A phenylalanine sits at the very end of one of the target's helices, just before the chain turns into a loop, and that ring is a good place to get our bearings. The target was an RNA polymerase sigma factor of the sigma-70 family from Eubacteriales, or possibly one domain of it.

Here is the target's sequence: MLPYEAYFDRVYDETYRALLRQALLKLSDPFDAEDALQNAYVRFLRRIKKHGFSDISDPGAFLYKSLCHEITQHYAARAVRKERETPLPDAVLPDDGQEVSLRALDAVAVKEIFTLARALPAEVYRTFVLYYGFDMSVAEIARSLGVSEEAVKSRLFRARRSIRSELHKKGDLAL

And here is the minibinder we started from: NDDDDDEEEAEALLRRLRALKREGERLLDEYGPNSPATKAVLNEMFRTFPRYIEVLAEIAEEEEEEQ

Every structure and every change in binding that I describe was computed, and none was measured.

That ring was the target's Phe134. The binder had two helices, and it met the ring with Leu17 and Lys21 from the first and Met45 and Phe49 from the second. Lys21 also made a hydrogen bond to the backbone of Phe134. From there, the second helix ran past the target's Phe114 toward Val108, while the end of the first lay against the target's Arg143 and Ser144.

The first mutant carried P50V, and computed binding went down sharply. The binder's Pro50, in the second helix, had rested against the target's Arg118, and with valine the binder could no longer be placed reliably. Proline constrains the backbone and often bends a helix, so it may have set a local shape that valine could not reproduce.

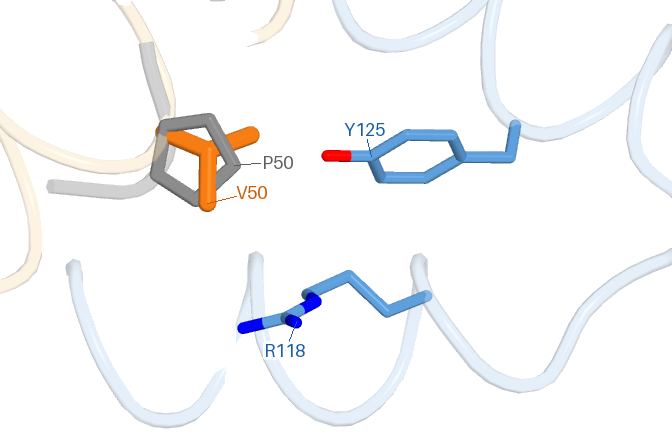
P50V near the target's Arg118 and Tyr125, with the old side chain in gray, the new one in orange and the target's residues in blue. Each close-up shows one of several predicted models, with close polar atoms joined by dashes; only those that persist from model to model count as bonds in the text.

Next came E54K, a much poorer predicted binder. Glu54, a turn further along, had only grazed the target's Lys111, yet the mutant had no convincing position on the target. Charge acts without close contact, and a lysine facing Lys111, with Arg118 nearby, plausibly turned attraction into repulsion.

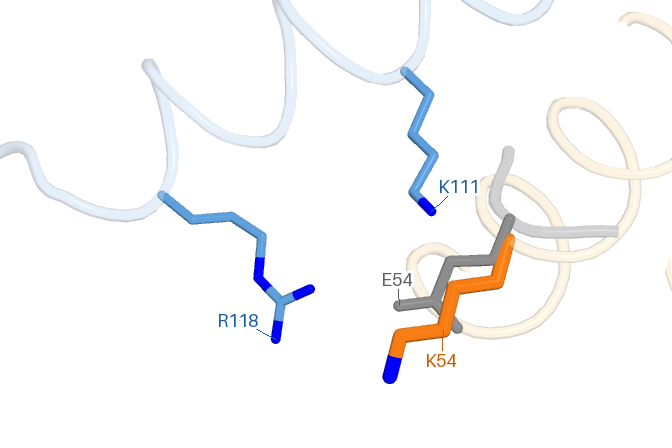
E54K beside the target's Lys111 and Arg118.

With L28T, computed binding went up. Leu28, late in the first helix, had lain against the target's Arg143 and Ser144, whereas threonine touched only Arg143. The binder shifted, and its Asp29 lost a salt bridge to Arg143. A small polar side chain may suit this polar edge better, although the lost contacts hardly explain a gain. This mutant became the best design so far, and Thr28 was carried forward.

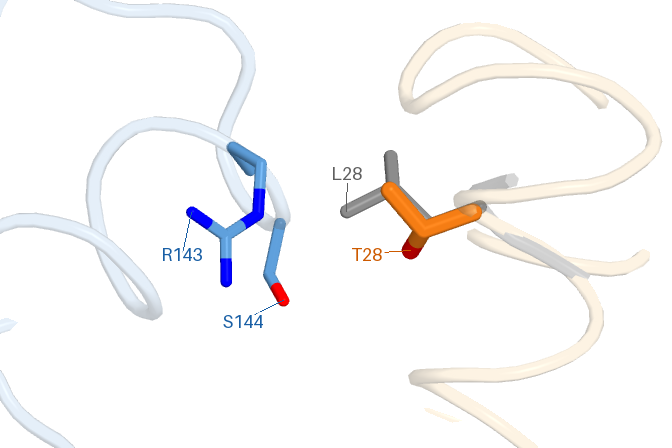
L28T with the target's Arg143 and Ser144.

The F49N mutant was expected to be a far weaker binder. The binder's Phe49 had sat among the target's Phe114, Val129, Gly133 and Phe134, and with asparagine no dependable binding arrangement emerged. A short amide probably could neither fill that greasy patch nor find hydrogen bonds there to make up for leaving water.

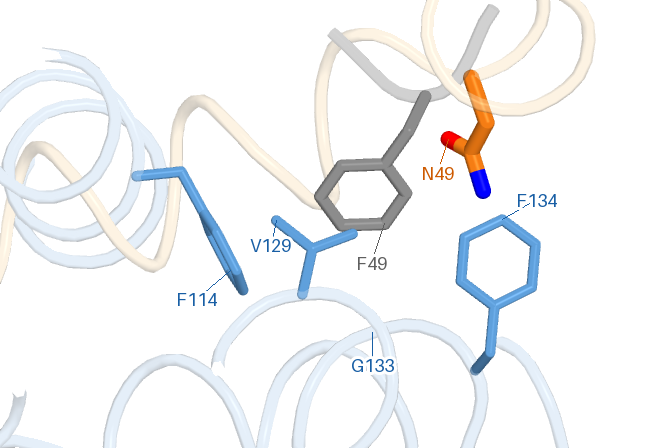
F49N among the target's Phe114, Val129, Gly133 and Phe134.

Then we had A57F, and computed binding fell steeply. Ala57, on the second helix, had lain against the target's Lys111, and with phenylalanine the fit between the proteins became uncertain. Alanine lets helices approach closely, and I suspect there was simply no room for a ring.

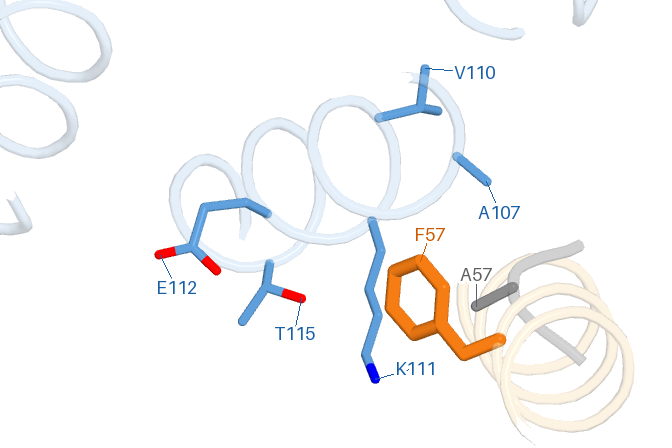
A57F near the target's Ala107, Val110 and Lys111.

M45K gave a much poorer predicted binder. The binder's Met45 had leaned on the target's Phe134, and the lysine mutant found no clear way to dock. Both side chains are long and flexible, but lysine ends in a charge, which was probably costly to shield from water at this nonpolar contact.

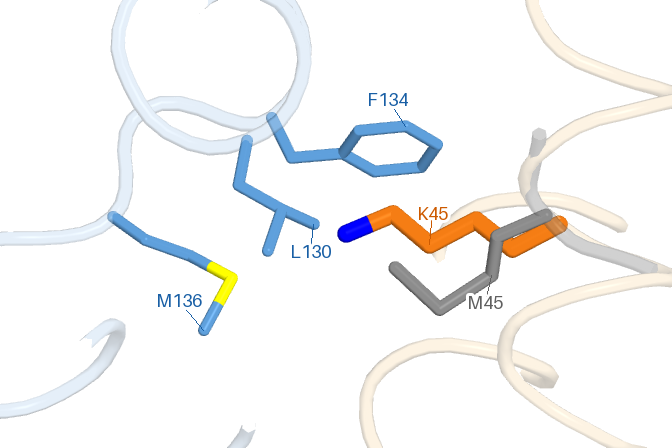
M45K beside the target's Leu130, Phe134 and Met136.

The E7K mutant was expected to be a stronger binder. Neither glutamate nor lysine at this spot, early in the first helix, kept up any contact with the target, though the binder did shift. Lysine might have eased repulsion within the binder's very acidic opening stretch, but the contacts offered no explanation. The best design so far now carried both L28T and E7K.

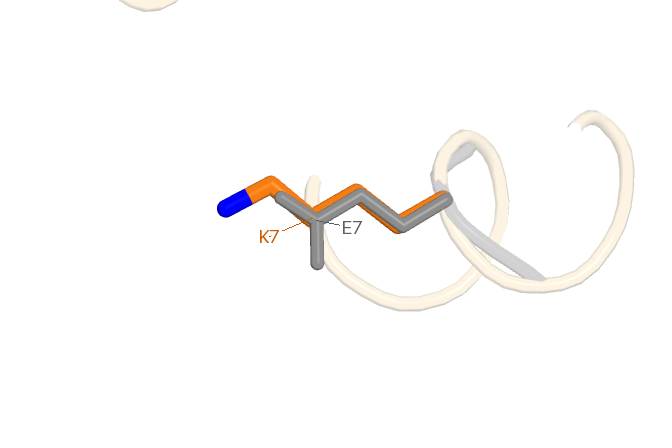
E7K, with no target residue near enough to be shown.

On that background F49N came up again, and computed binding dropped a long way. The binder's Phe49 had by now added the target's Val92 to its earlier partners, while asparagine once more left the complex poorly defined. The apparent need for a large nonpolar group had survived both changes in the first helix.

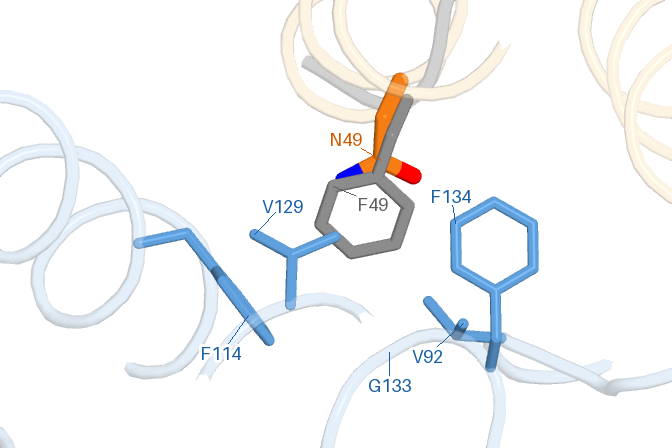
F49N with the target's Val92, Phe114, Val129, Gly133 and Phe134.

E61S left computed binding essentially unchanged. Glu61, toward the end of the second helix, had just brushed the target's Val108, and serine did the same despite a shift of the binder. Neither length nor charge seemed to matter much at so marginal a contact. The best design so far kept its glutamate.

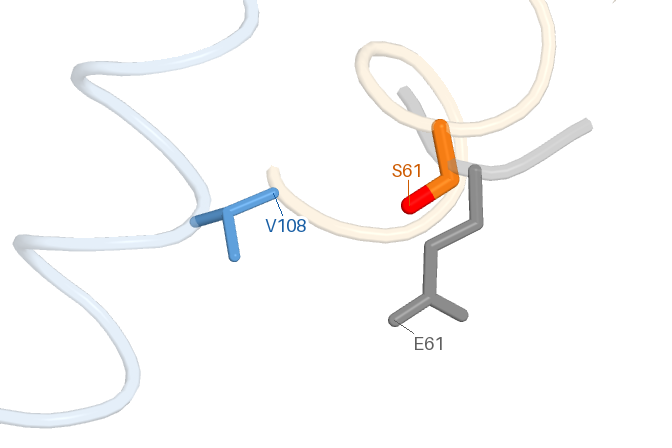
E61S next to the target's Val108.

E63Y made a poorer predicted binder. The binder's Glu63 had had no lasting partner, while tyrosine settled against the target's Phe62, Lys65, Ser66 and His69. As the binder moved, its Asp3 formed a salt bridge with Lys65 and its Lys7 met the target's Tyr64. At the original site, an unfavorable approach between the binder's Glu25 and the target's Glu140 disappeared. But the binder's Lys21 lost its hydrogen bond to Phe134, and its Ile53 came away from Lys111. The new contacts apparently did not repay those losses.

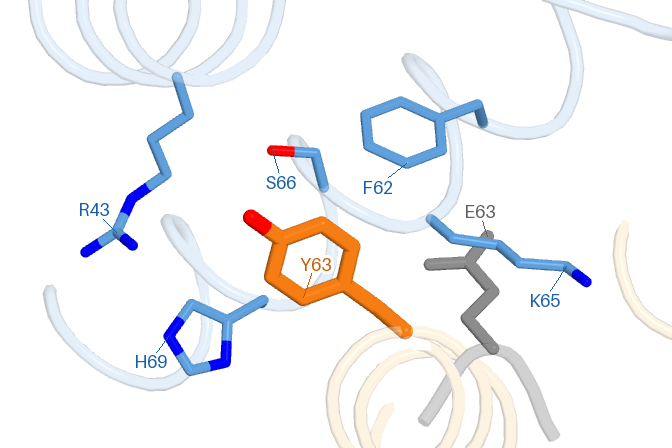
E63Y with the target's Arg43, Phe62, Lys65, Ser66 and His69.

At the same position, E63L sent computed binding down a great deal. Where glutamate had been free, leucine reached the same target patch as tyrosine, along with Arg43. The binder's Asp3 and Lys7 again found Lys65 and Tyr64, and its Glu11 made a hydrogen bond to the target's Gln22. And again the binder shifted and Lys21 let go of the Phe134 backbone. I would infer that a hydrophobic residue here drew the binder toward another surface at the expense of its main one.

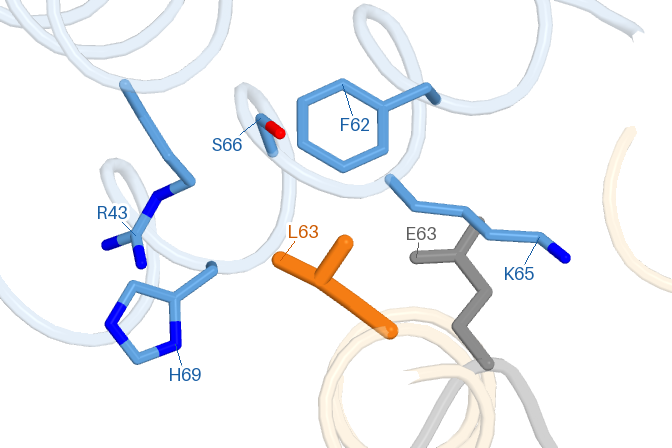
E63L with the target's Arg43, Phe62, Lys65, Ser66 and His69.

With F49H, the design was expected to be a weaker binder. Histidine kept the binder's contacts with the target's Phe114, Val129, Gly133 and Phe134, but lost Val92 as the binder shifted. The predicted penalty was milder than for asparagine. That suggests a flat ring did part of the job, while the larger, less polar ring of phenylalanine did it better.

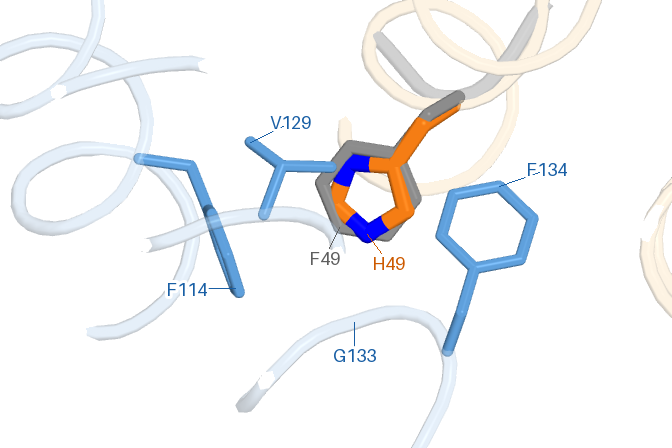
F49H among the target's Phe114, Val129, Gly133 and Phe134.

Computed binding went down with L56F. Leu56, on the second helix, had lightly touched the target's Leu102 and Ala107, whereas phenylalanine pressed on Ala107 alone. The binder moved, and its Glu54 gained a salt bridge to the target's Lys111. Those contacts do not clearly account for the decline, though the rigid ring may have nudged the helix out of its preferred seat.

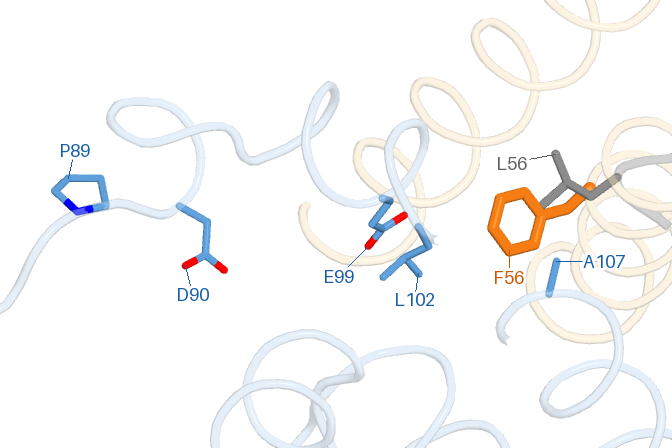
L56F near the target's Leu102 and Ala107.

The A60I mutant was a far poorer predicted binder. Ala60, a turn further on, had nestled against the target's Ala104, while isoleucine met Ala107 instead, with the binder displaced. Two alanines can sit very close together, and a bulky branched side chain probably made that approach impossible.

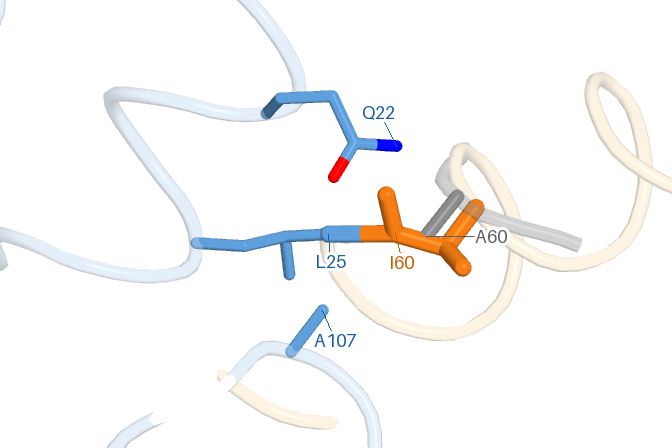
A60I with the target's Gln22, Leu25 and Ala107.

A57F was also tried on the design carrying Thr28 and Lys7, and it was expected to be a much weaker binder. Here the binder's Ala57 had been tucked against the target's Val108 as well as Lys111. As before, the ring left no credible docked arrangement, which again pointed to a lack of space.

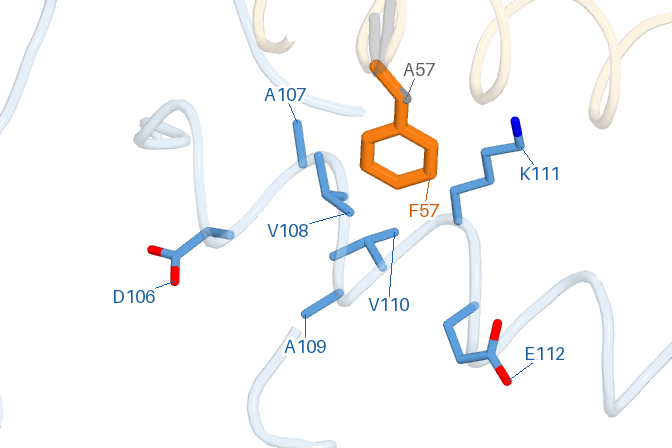
A57F beside the target's Ala107, Val108, Val110 and Lys111.

R18Y brought a large fall in computed binding. Arg18, on the first helix, had skimmed Leu93, Pro94 and Asp95 in a target loop, and tyrosine held no steady contact at all. The binder shifted, its Asn43 gained a hydrogen bond to the target's Arg126, and its Glu25 drew away from Glu140. Losing a positive charge near Asp95 may have mattered, but such light contacts leave the size of the effect unexplained.

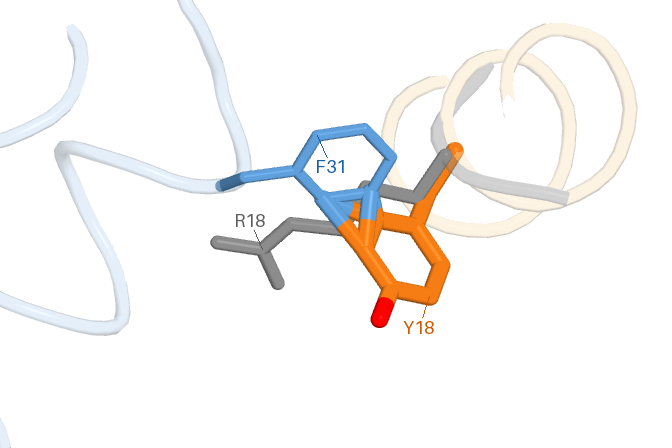
R18Y with the target's Phe31.

With Y52N, we got a much poorer predicted binder. Tyr52, on the second helix, had made only glancing contact with the target's Val92, yet with asparagine the binder had no well-defined place on the target. Perhaps the ring helped hold the binder's own helices together, and asparagine is also a poor helix former. The interface alone did not tell us.

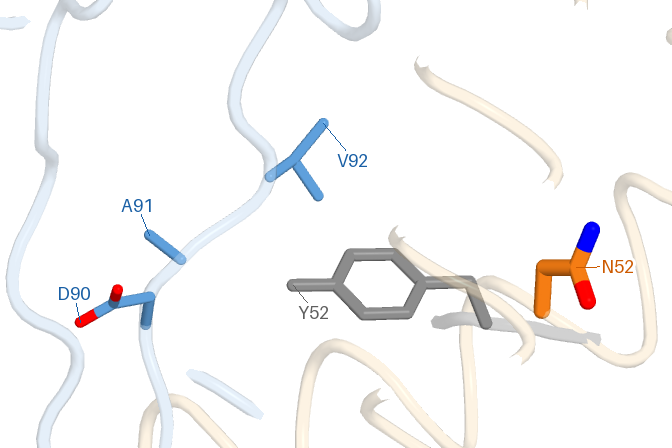
Y52N near the target's Asp90, Ala91 and Val92.

So the best design overall carried just L28T and E7K. It was a far better predicted binder than the starting design, and its interface was modelled with confidence.

Here is its sequence: NDDDDDKEEAEALLRRLRALKREGERLTDEYGPNSPATKAVLNEMFRTFPRYIEVLAEIAEEEEEEQ

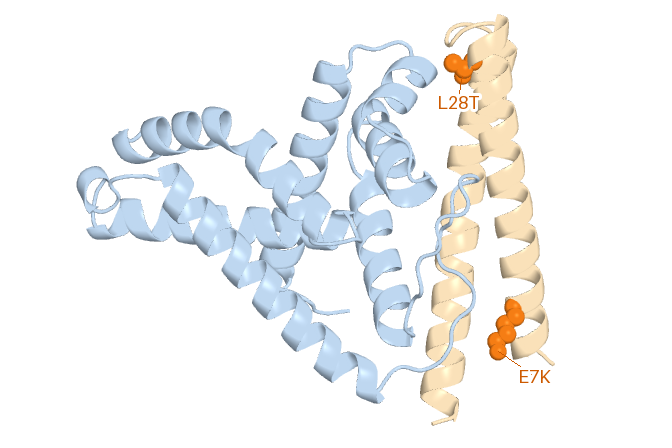
The final complex, with the target in pale blue, the binder in pale orange and the side chains changed by E7K and L28T as orange spheres.

What, then, did this target want? The predictions favored a nonpolar core around its Phe114, Val129 and Phe134. In the binder, that meant a large hydrophobic ring at position 49 and an uncharged methionine at 45. Around them in the final model, the binder's Leu17, Phe46 and Ile53 added nonpolar packing, and Lys21 bonded to the target's Phe134 backbone, though none of those four was edited.

Along the rest of the second helix, the predictions favored proline at 50, tyrosine at 52, glutamate at 54 near the target's Lys111, and leucine at 56. Small alanines were preferred at 57 and 60, where the helices came close, while 61 accepted serine as readily as glutamate. On the first helix, they favored arginine at 18, the small polar threonine at 28 and, for reasons that stayed unclear, lysine at 7.

The things to avoid, by these predictions, were polar or charged side chains in the core, a positive charge facing the target's Lys111, extra bulk where the helices met, and a hydrophobic residue at binder position 63, where new contacts came at the cost of the hydrogen bond to Phe134.